# Substitutions in a minibinder against a Rhodobacterales aldolase

The target is 2,4-dihydroxyhept-2-ene-1,7-dioic acid aldolase from Rhodobacterales.

Target sequence: MTMTQTGTFRTPNASRYLQQLCKHFEHKIAVDYDDRKGKAALPSGEATLAASDEALTVTVSAEDDPGLERARFIVDDHLKRFAFREDCQGMDWRAD

Starting minibinder: NEEEEEEEENSDFKLLLSLPLEGGYSLNVYERPSPRKGYRKLAIVLKDKDGEPVGYDSAEQPADQPVTGEMIARFYEKVMEDKKRFDAF

Folding the sequences together gives this model.
Amino acid sequence: MTMTQTGTFRTPNASRYLQQLCKHFEHKIAVDYDDRKGKAALPSGEATLAASDEALTVTVSAEDDPGLERARFIVDDHLKRFAFREDCQGMDWRAD
Amino acid sequence: NEEEEEEEENSDFKLLLSLPLEGGYSLNVYERPSPRKGYRKLAIVLKDKDGEPVGYDSAEQPADQPVTGEMIARFYEKVMEDKKRFDAF
């Protein structure tokens, strides 16, 4: 049973962060992306990324709650580094 | 566009020190205001040879407290530990 969860980070720099995340991840996993959309085969399951002029949106997937938690952590941990100038503390993950 | 210049124009971030490391890496400590009066926030960023942030740590301290060599050593350990997680993914 595949579970998903979507997080949002409001920023005018969403496209830059999407590309930074995807460029970093493609060293280790399968990634396909452009300046507005991305897909990354995280260990837990596929993650999709979308960049608008106002926000970065990421949907992670997993087969169980621990997997979903790890996927959220991977995304948050990396985004905080790239977005340190905005004092990013991670994404706003919506409850399912 | 102002790639490097955005750092200079961002009044909320002030570079306190930049230590070059092996392999073109650098350890960078930035100061920014804290909402807590009398305090400052520190952003500690390990950058690779291309300037990409690859390790991160943060701290808060009294605004008049200097960044000591002992603190730098702890910052280095923390960002290198963080980089190991980053490199793991």

All structures and binding effects described here are computed predictions, and none is an experimental measurement.

1. With R to Y at position 85 of the binder, is binding tightened or loosened? Loosened, by the look of the prediction. In the starting design, our template, this helix arginine forms a salt bridge with target D77 and rests against F73. Tyrosine yields no reliable bound arrangement, perhaps because it cannot pair charges with D77. The template keeps R85.

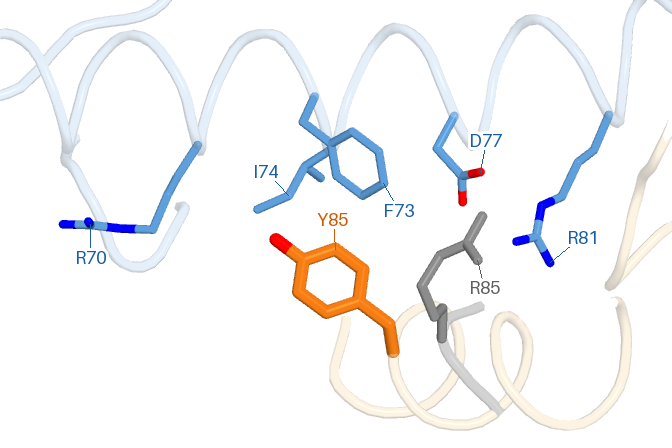
R to Y at position 85, with the old side chain gray, the new one orange and target residues, including F73, D77 and R81, blue. Only one of the repeated predictions is pictured each time, with dashes for its possible hydrogen bonds; the text goes by what most predictions agree on, which may be fewer bonds.

2. Suppose V to M at position 45 were introduced. What would happen to binding? It is predicted to weaken sharply. V45, on the binder's third strand, lies against target F84. With methionine the complex is uncertain, so we can only infer that a longer, more flexible side chain fits poorly beside that ring. Valine stays.

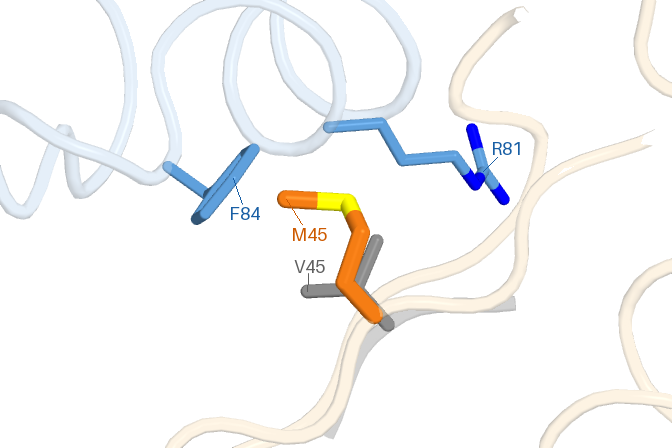
V to M at position 45, overlaid on the template's pose near target R81 and F84.

3. Is F to V at position 86 tolerated without loss of affinity? No, predicted affinity falls. F86 reaches from the binder's helix in among target H24, H78, R81 and F82. The valine variant cannot be placed with confidence, and its small side chain probably leaves much of that space unfilled. It is set aside.

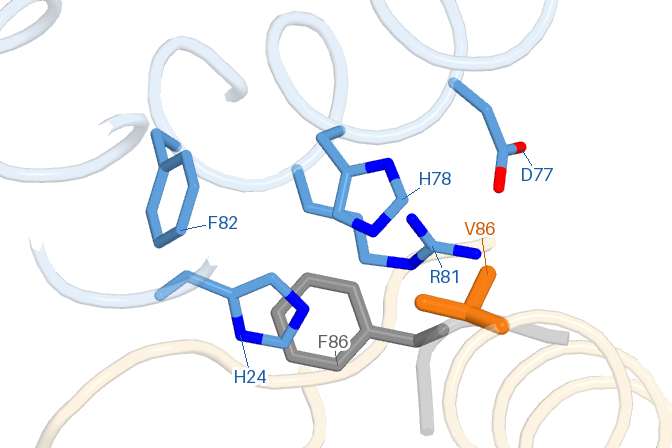
F to V at position 86, overlaid on the template's pose among target H24, H78, R81 and F82.

4. Does F to Y at position 86 tighten or loosen binding? It tightens it greatly, according to the prediction. Tyrosine keeps phenylalanine's packing partners and its backbone hydrogen bond to target H24, while adding a side-chain hydrogen bond to that histidine. Elsewhere, binder R32 gains hydrogen bonds to the backbone of target F84 and R85, although backbone hydrogen bonds from binder D82 to target R81 and binder D87 to target K28 disappear. A ring with a polar tip seems well suited to this histidine-lined site. This variant becomes the template.

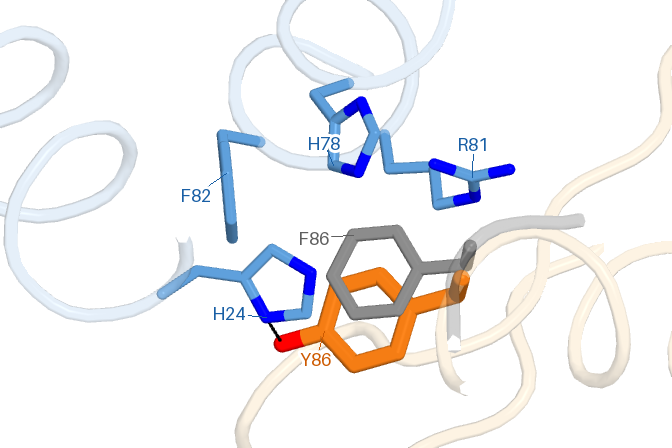
F to Y at position 86, among target H24, H78, R81 and F82.

5. Suppose we introduce E to P at position 3. What happens to binding? Little change is predicted. Neither side chain makes lasting contact with the target from this N-terminal loop. Binder E52 picks up a contact with target F82, to no evident benefit, and the template stands.

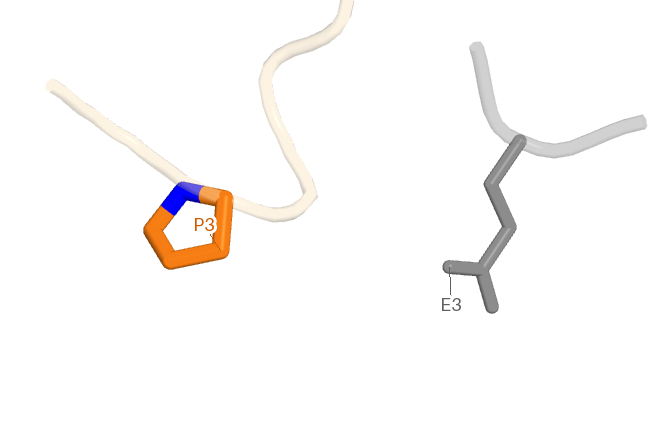
E to P at position 3, with the old binder overlaid on the new pose and no target residue close enough to draw.

6. Is F to Y at position 89 tolerated? Yes, with predicted affinity about the same. F89, the binder's last residue, nestles against target F25, I29, L42, P43, I74 and H78. Tyrosine retains only I74 and H78 of these, but adds F73 and a backbone hydrogen bond to H78, while binder D87 regains its bond to target K28. Gains and losses may roughly cancel, and the template keeps F89.

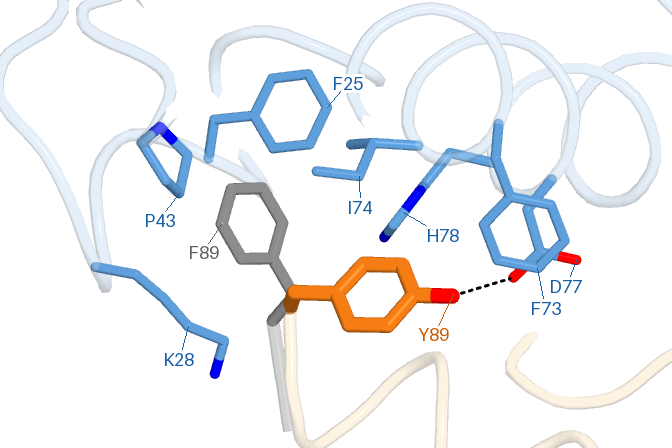
F to Y at position 89, near target F25, P43, F73, I74 and H78.

7. With G to Q at position 55, is binding tightened or loosened? Greatly loosened, in the model. G55, on the binder's fourth strand, only grazes target R81, and glutamine leaves the binding mode unresolved. There may be no room for a side chain here, or the strand may need glycine's backbone freedom. Glycine stays.

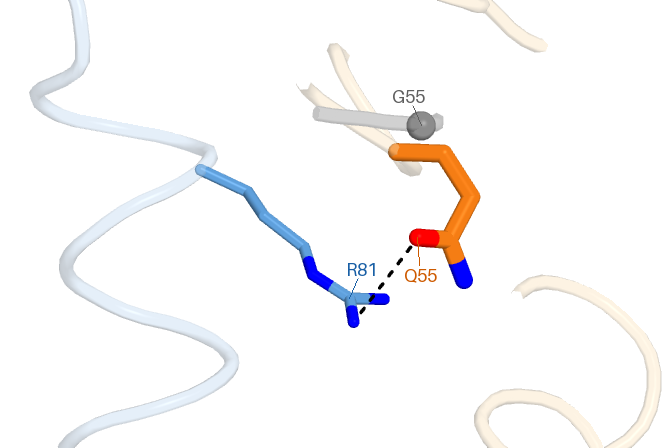
G to Q at position 55, beside target R81.

8. What would happen to binding with R to V at position 32? It would be expected to weaken. From the binder's second strand, R32 hydrogen-bonds to the backbone of target F84 and R85 and lies against target D87. Valine, short and nonpolar, keeps no steady contact, which plausibly explains the decline. Binder Y30 gains a hydrogen bond to target R85, while binder Y56 loses touch with target R81. We retain R32.

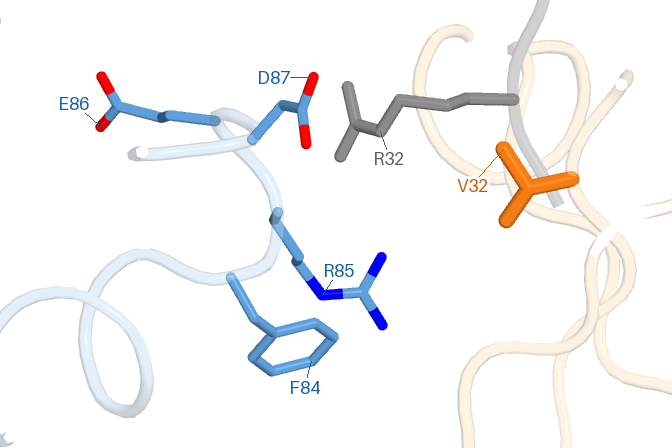
R to V at position 32, beside target F84, R85, E86 and D87.

9. Can the binder take Y to R at position 86 without losing affinity? No, the predicted loss is large. Y86 both fills the site among target H24, H78, R81 and F82 and hydrogen-bonds to H24, whereas arginine gives no dependable complex. It can donate hydrogen bonds, but it lacks the ring and would presumably bring positive charge close to target R81. Tyrosine remains.

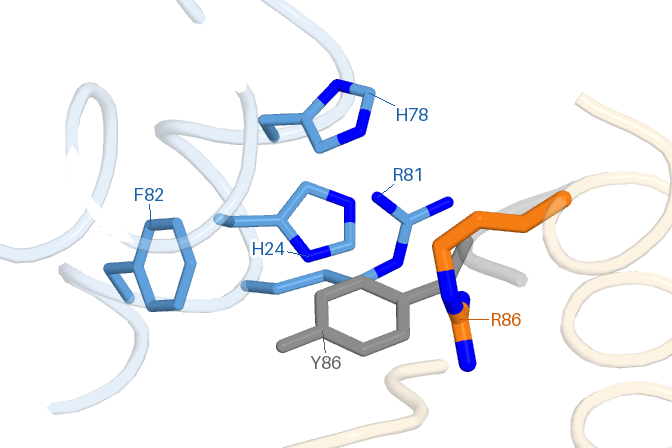
Y to R at position 86, overlaid on the template's pose among target H24, H78, R81 and F82.

10. With Y to L at position 56, is binding tightened or loosened? Tightened, by the look of the model. On the binder's fourth strand, tyrosine touches target R81 and F84. Leucine keeps R81 and trades F84 for K80. Lysine and arginine have hydrocarbon stems beneath their charged tips, and leucine may fit these better than a bulky ring does. The new template carries L56 along with Y86.

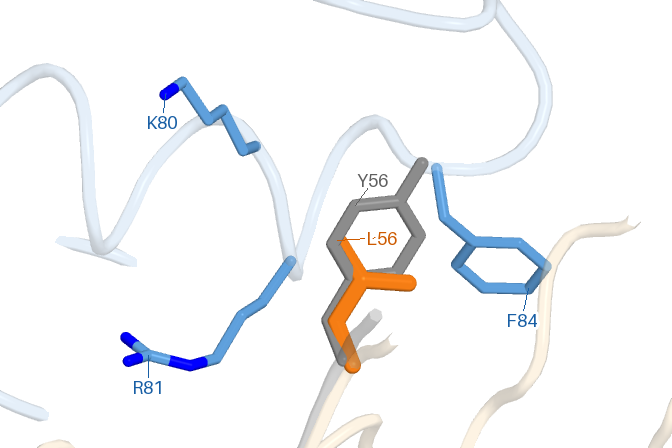
Y to L at position 56, near target K80, R81 and F84.

11. Suppose R to K at position 85 were introduced into the binder. How would binding respond? It is predicted to weaken greatly. Lysine still touches target F73 but loses arginine's packing and salt bridge with target D77. Binder F89 also loses contact with target H78, while gaining a backbone hydrogen bond to H24. Charge alone is apparently insufficient, and arginine's reach and broad, flat tip may be what engages D77. The template keeps R85.

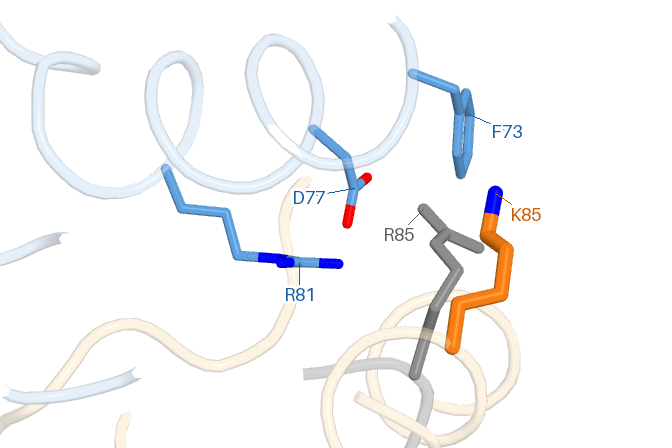
R to K at position 85, near target F73, D77 and R81.

12. Is E to P at position 2 tolerated without loss of affinity? Yes, computed affinity is essentially unchanged. This loop position has no persistent target contact before or after the substitution, so removing its charge and stiffening its backbone seem to matter little. The template stays as it is.

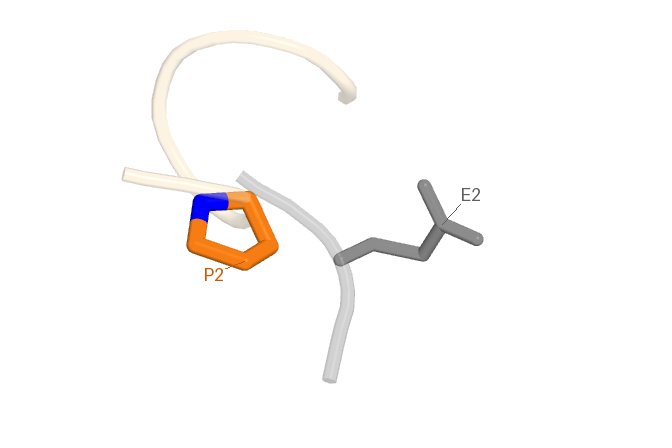
E to P at position 2, with no target residue near enough to show.

13. Does F to Q at position 89 tighten or loosen binding? The prediction is for much looser binding. In the current template, F89 lies in a largely hydrophobic patch of target F25, L42, P43, I74 and H78. Glutamine produces no trustworthy placement. Since tyrosine is tolerated in round 6, the likely problem is the loss of a broad aromatic surface. F89 is kept.

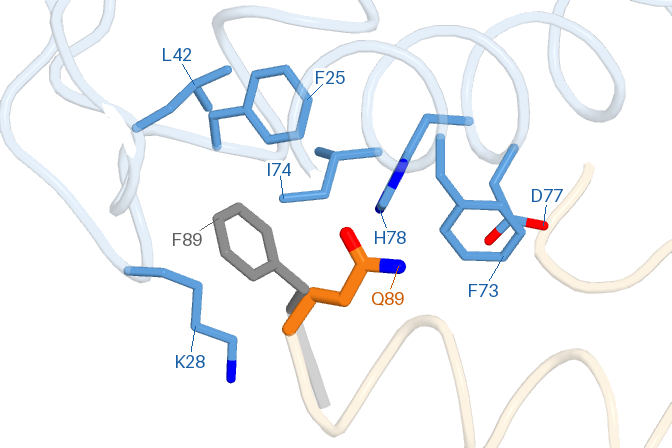
F to Q at position 89, overlaid on the template's pose near target F25, L42, I74 and H78.

14. Suppose we make E to K at position 6. What happens to binding? Probably very little, the model suggests. The substitution reverses a charge, but neither residue steadily engages the target from this loop, so there is no apparent partner to respond. It is not carried forward.

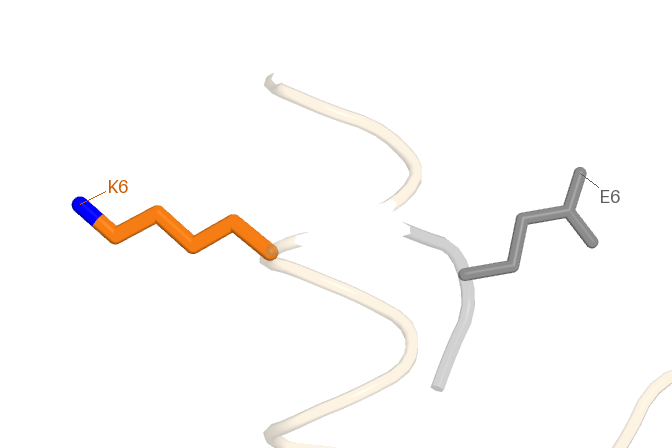
E to K at position 6, with the old binder overlaid on the new pose and no target residue within drawing range.

15. Is Y to L at position 30 tolerated? No, predicted affinity drops steeply. Y30, on the binder's second strand, leans on target F84, whereas leucine merely brushes target R85. Binder R32 loses its hydrogen bond to the F84 backbone, binder P53 loses its F84 contact, and binder L56 shifts from target K80 to F84. The tyrosine thus seems to help seat this target loop for its neighbours, and it stays.

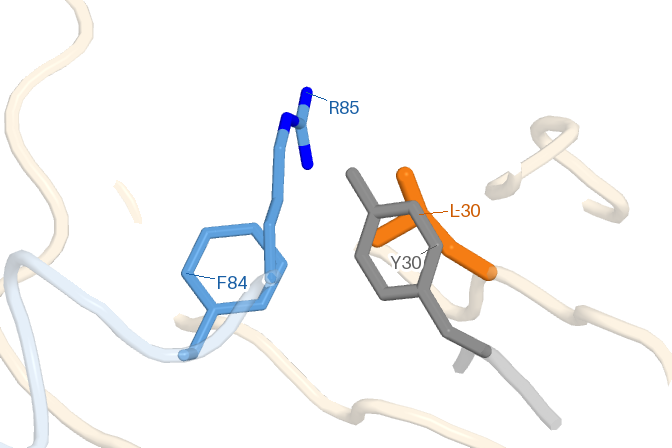
Y to L at position 30, beside target F84 and R85.

16. With E to R at position 3, is binding tightened or loosened? Seemingly neither, in the prediction. Arginine, like glutamate and the proline of round 5, finds no stable partner on the target. Such different residues behaving alike suggests that this loop position contributes little. The template is unchanged.

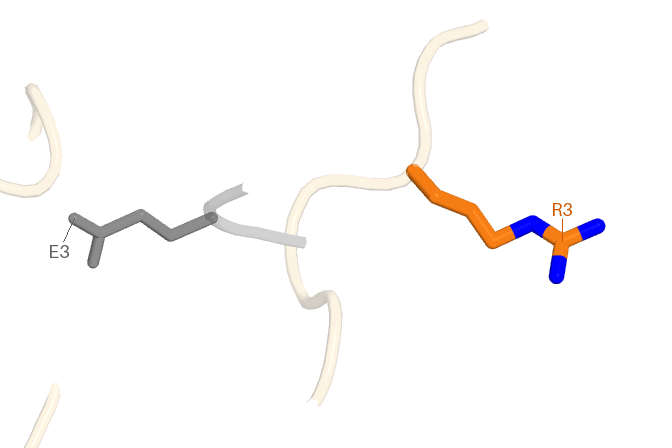
E to R at position 3, with the old binder overlaid on the new pose and no target residue near enough to appear.

17. Suppose Y to F at position 86 were introduced, restoring the starting residue. What would happen to binding? It would be expected to weaken greatly. The ring keeps its packing and the backbone still bonds to target H24, but the side-chain hydrogen bond to H24 goes. So do binder R32's bonds to the target backbone and binder K41's salt bridge with target D87. This mirrors round 4 and suggests that the hydroxyl helps position the wider interface. Y86 remains.

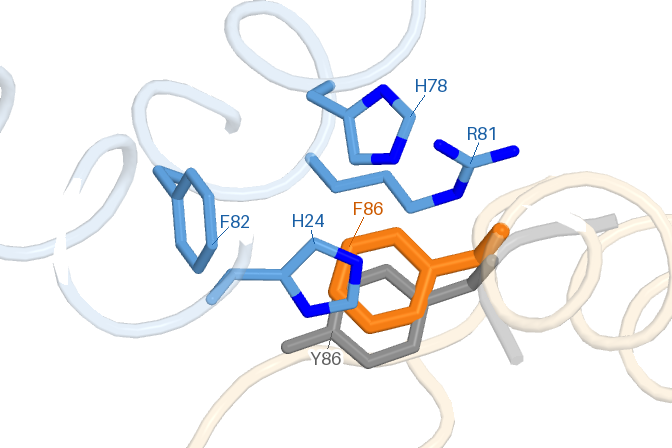
Y to F at position 86, among target H24, H78, R81 and F82.

18. Is Y to I at position 30 tolerated without loss of affinity? No, a large loss is predicted. Where tyrosine meets target F84, isoleucine leaves the complex too uncertain to read. Together with leucine in round 15, this implies that hydrophobicity is not enough, and that the ring's shape or reach matters. We keep Y30.

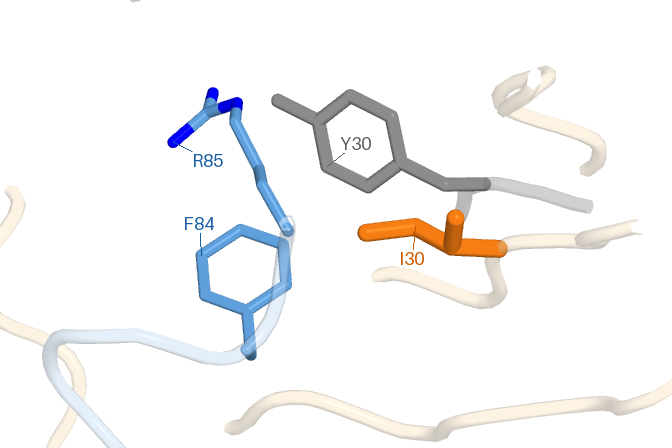
Y to I at position 30, beside target F84 and R85.

19. With P to K at position 53, is binding tightened or loosened? Loosened severely, the model indicates. P53 sits in a binder loop against target R81, F82 and F84, and the lysine variant has no well-defined bound position. Lysine may relax a loop that proline holds in shape, or its charge may repel target R81. Proline stays.

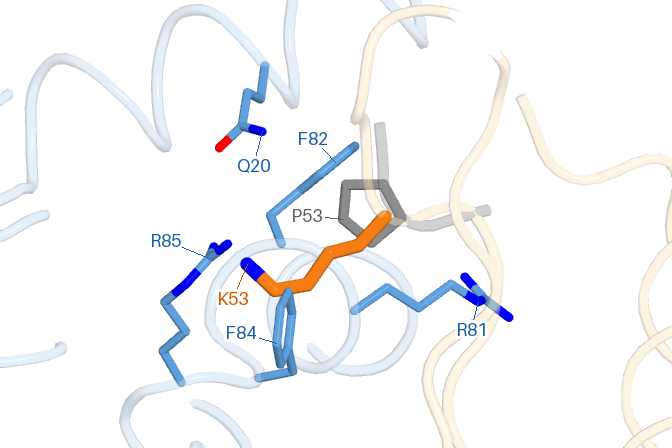
P to K at position 53, overlaid on the template's pose near target R81, F82 and F84.

The best design overall is the template from round 10, carrying F to Y at position 86 and Y to L at position 56. It is predicted to bind far better than the start, and its interface is modelled with confidence.

Final sequence: NEEEEEEEENSDFKLLLSLPLEGGYSLNVYERPSPRKGYRKLAIVLKDKDGEPVGLDSAEQPADQPVTGEMIARFYEKVMEDKKRYDAF

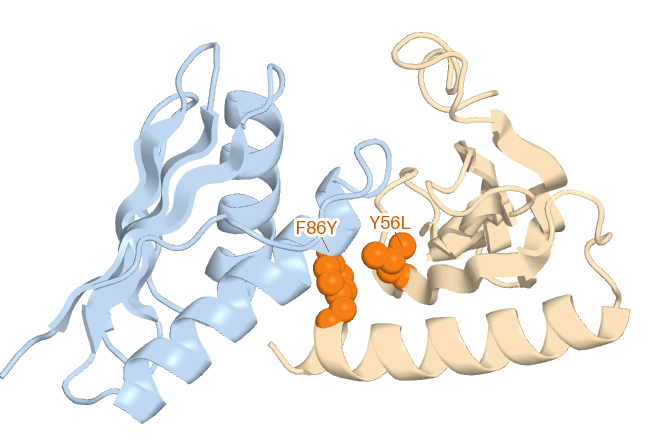
The final complex, with the target pale blue, the binder pale orange and the changed side chains, L56 and Y86, as orange spheres.

So what does this target want from a binder? At the binder's C-terminal end, the predictions favor tyrosine at 86, with its ring among target H24, H78, R81 and F82 and its hydroxyl bonded to H24. They favor arginine at 85 to pair with target D77, and an aromatic residue, F or Y, at 89 for the patch around target I74 and H78.

Around target F84, they favor the binder's aromatic Y30, compact V45 and rigid P53, with R32 reaching the target backbone. On the binder's fourth strand, they prefer glycine at 55 and leucine at 56, the latter against target K80 and R81.

The substitutions tried at binder positions 2, 3 and 6 make little predicted difference. The ones to avoid remove a ring at 30, 86 or 89, lengthen the side chain at 45 or 55, shorten it at 32, or put positive charge at 53 or 86. Even conservative substitutions, R to K at position 85 and Y to F at position 86, carry a large predicted cost.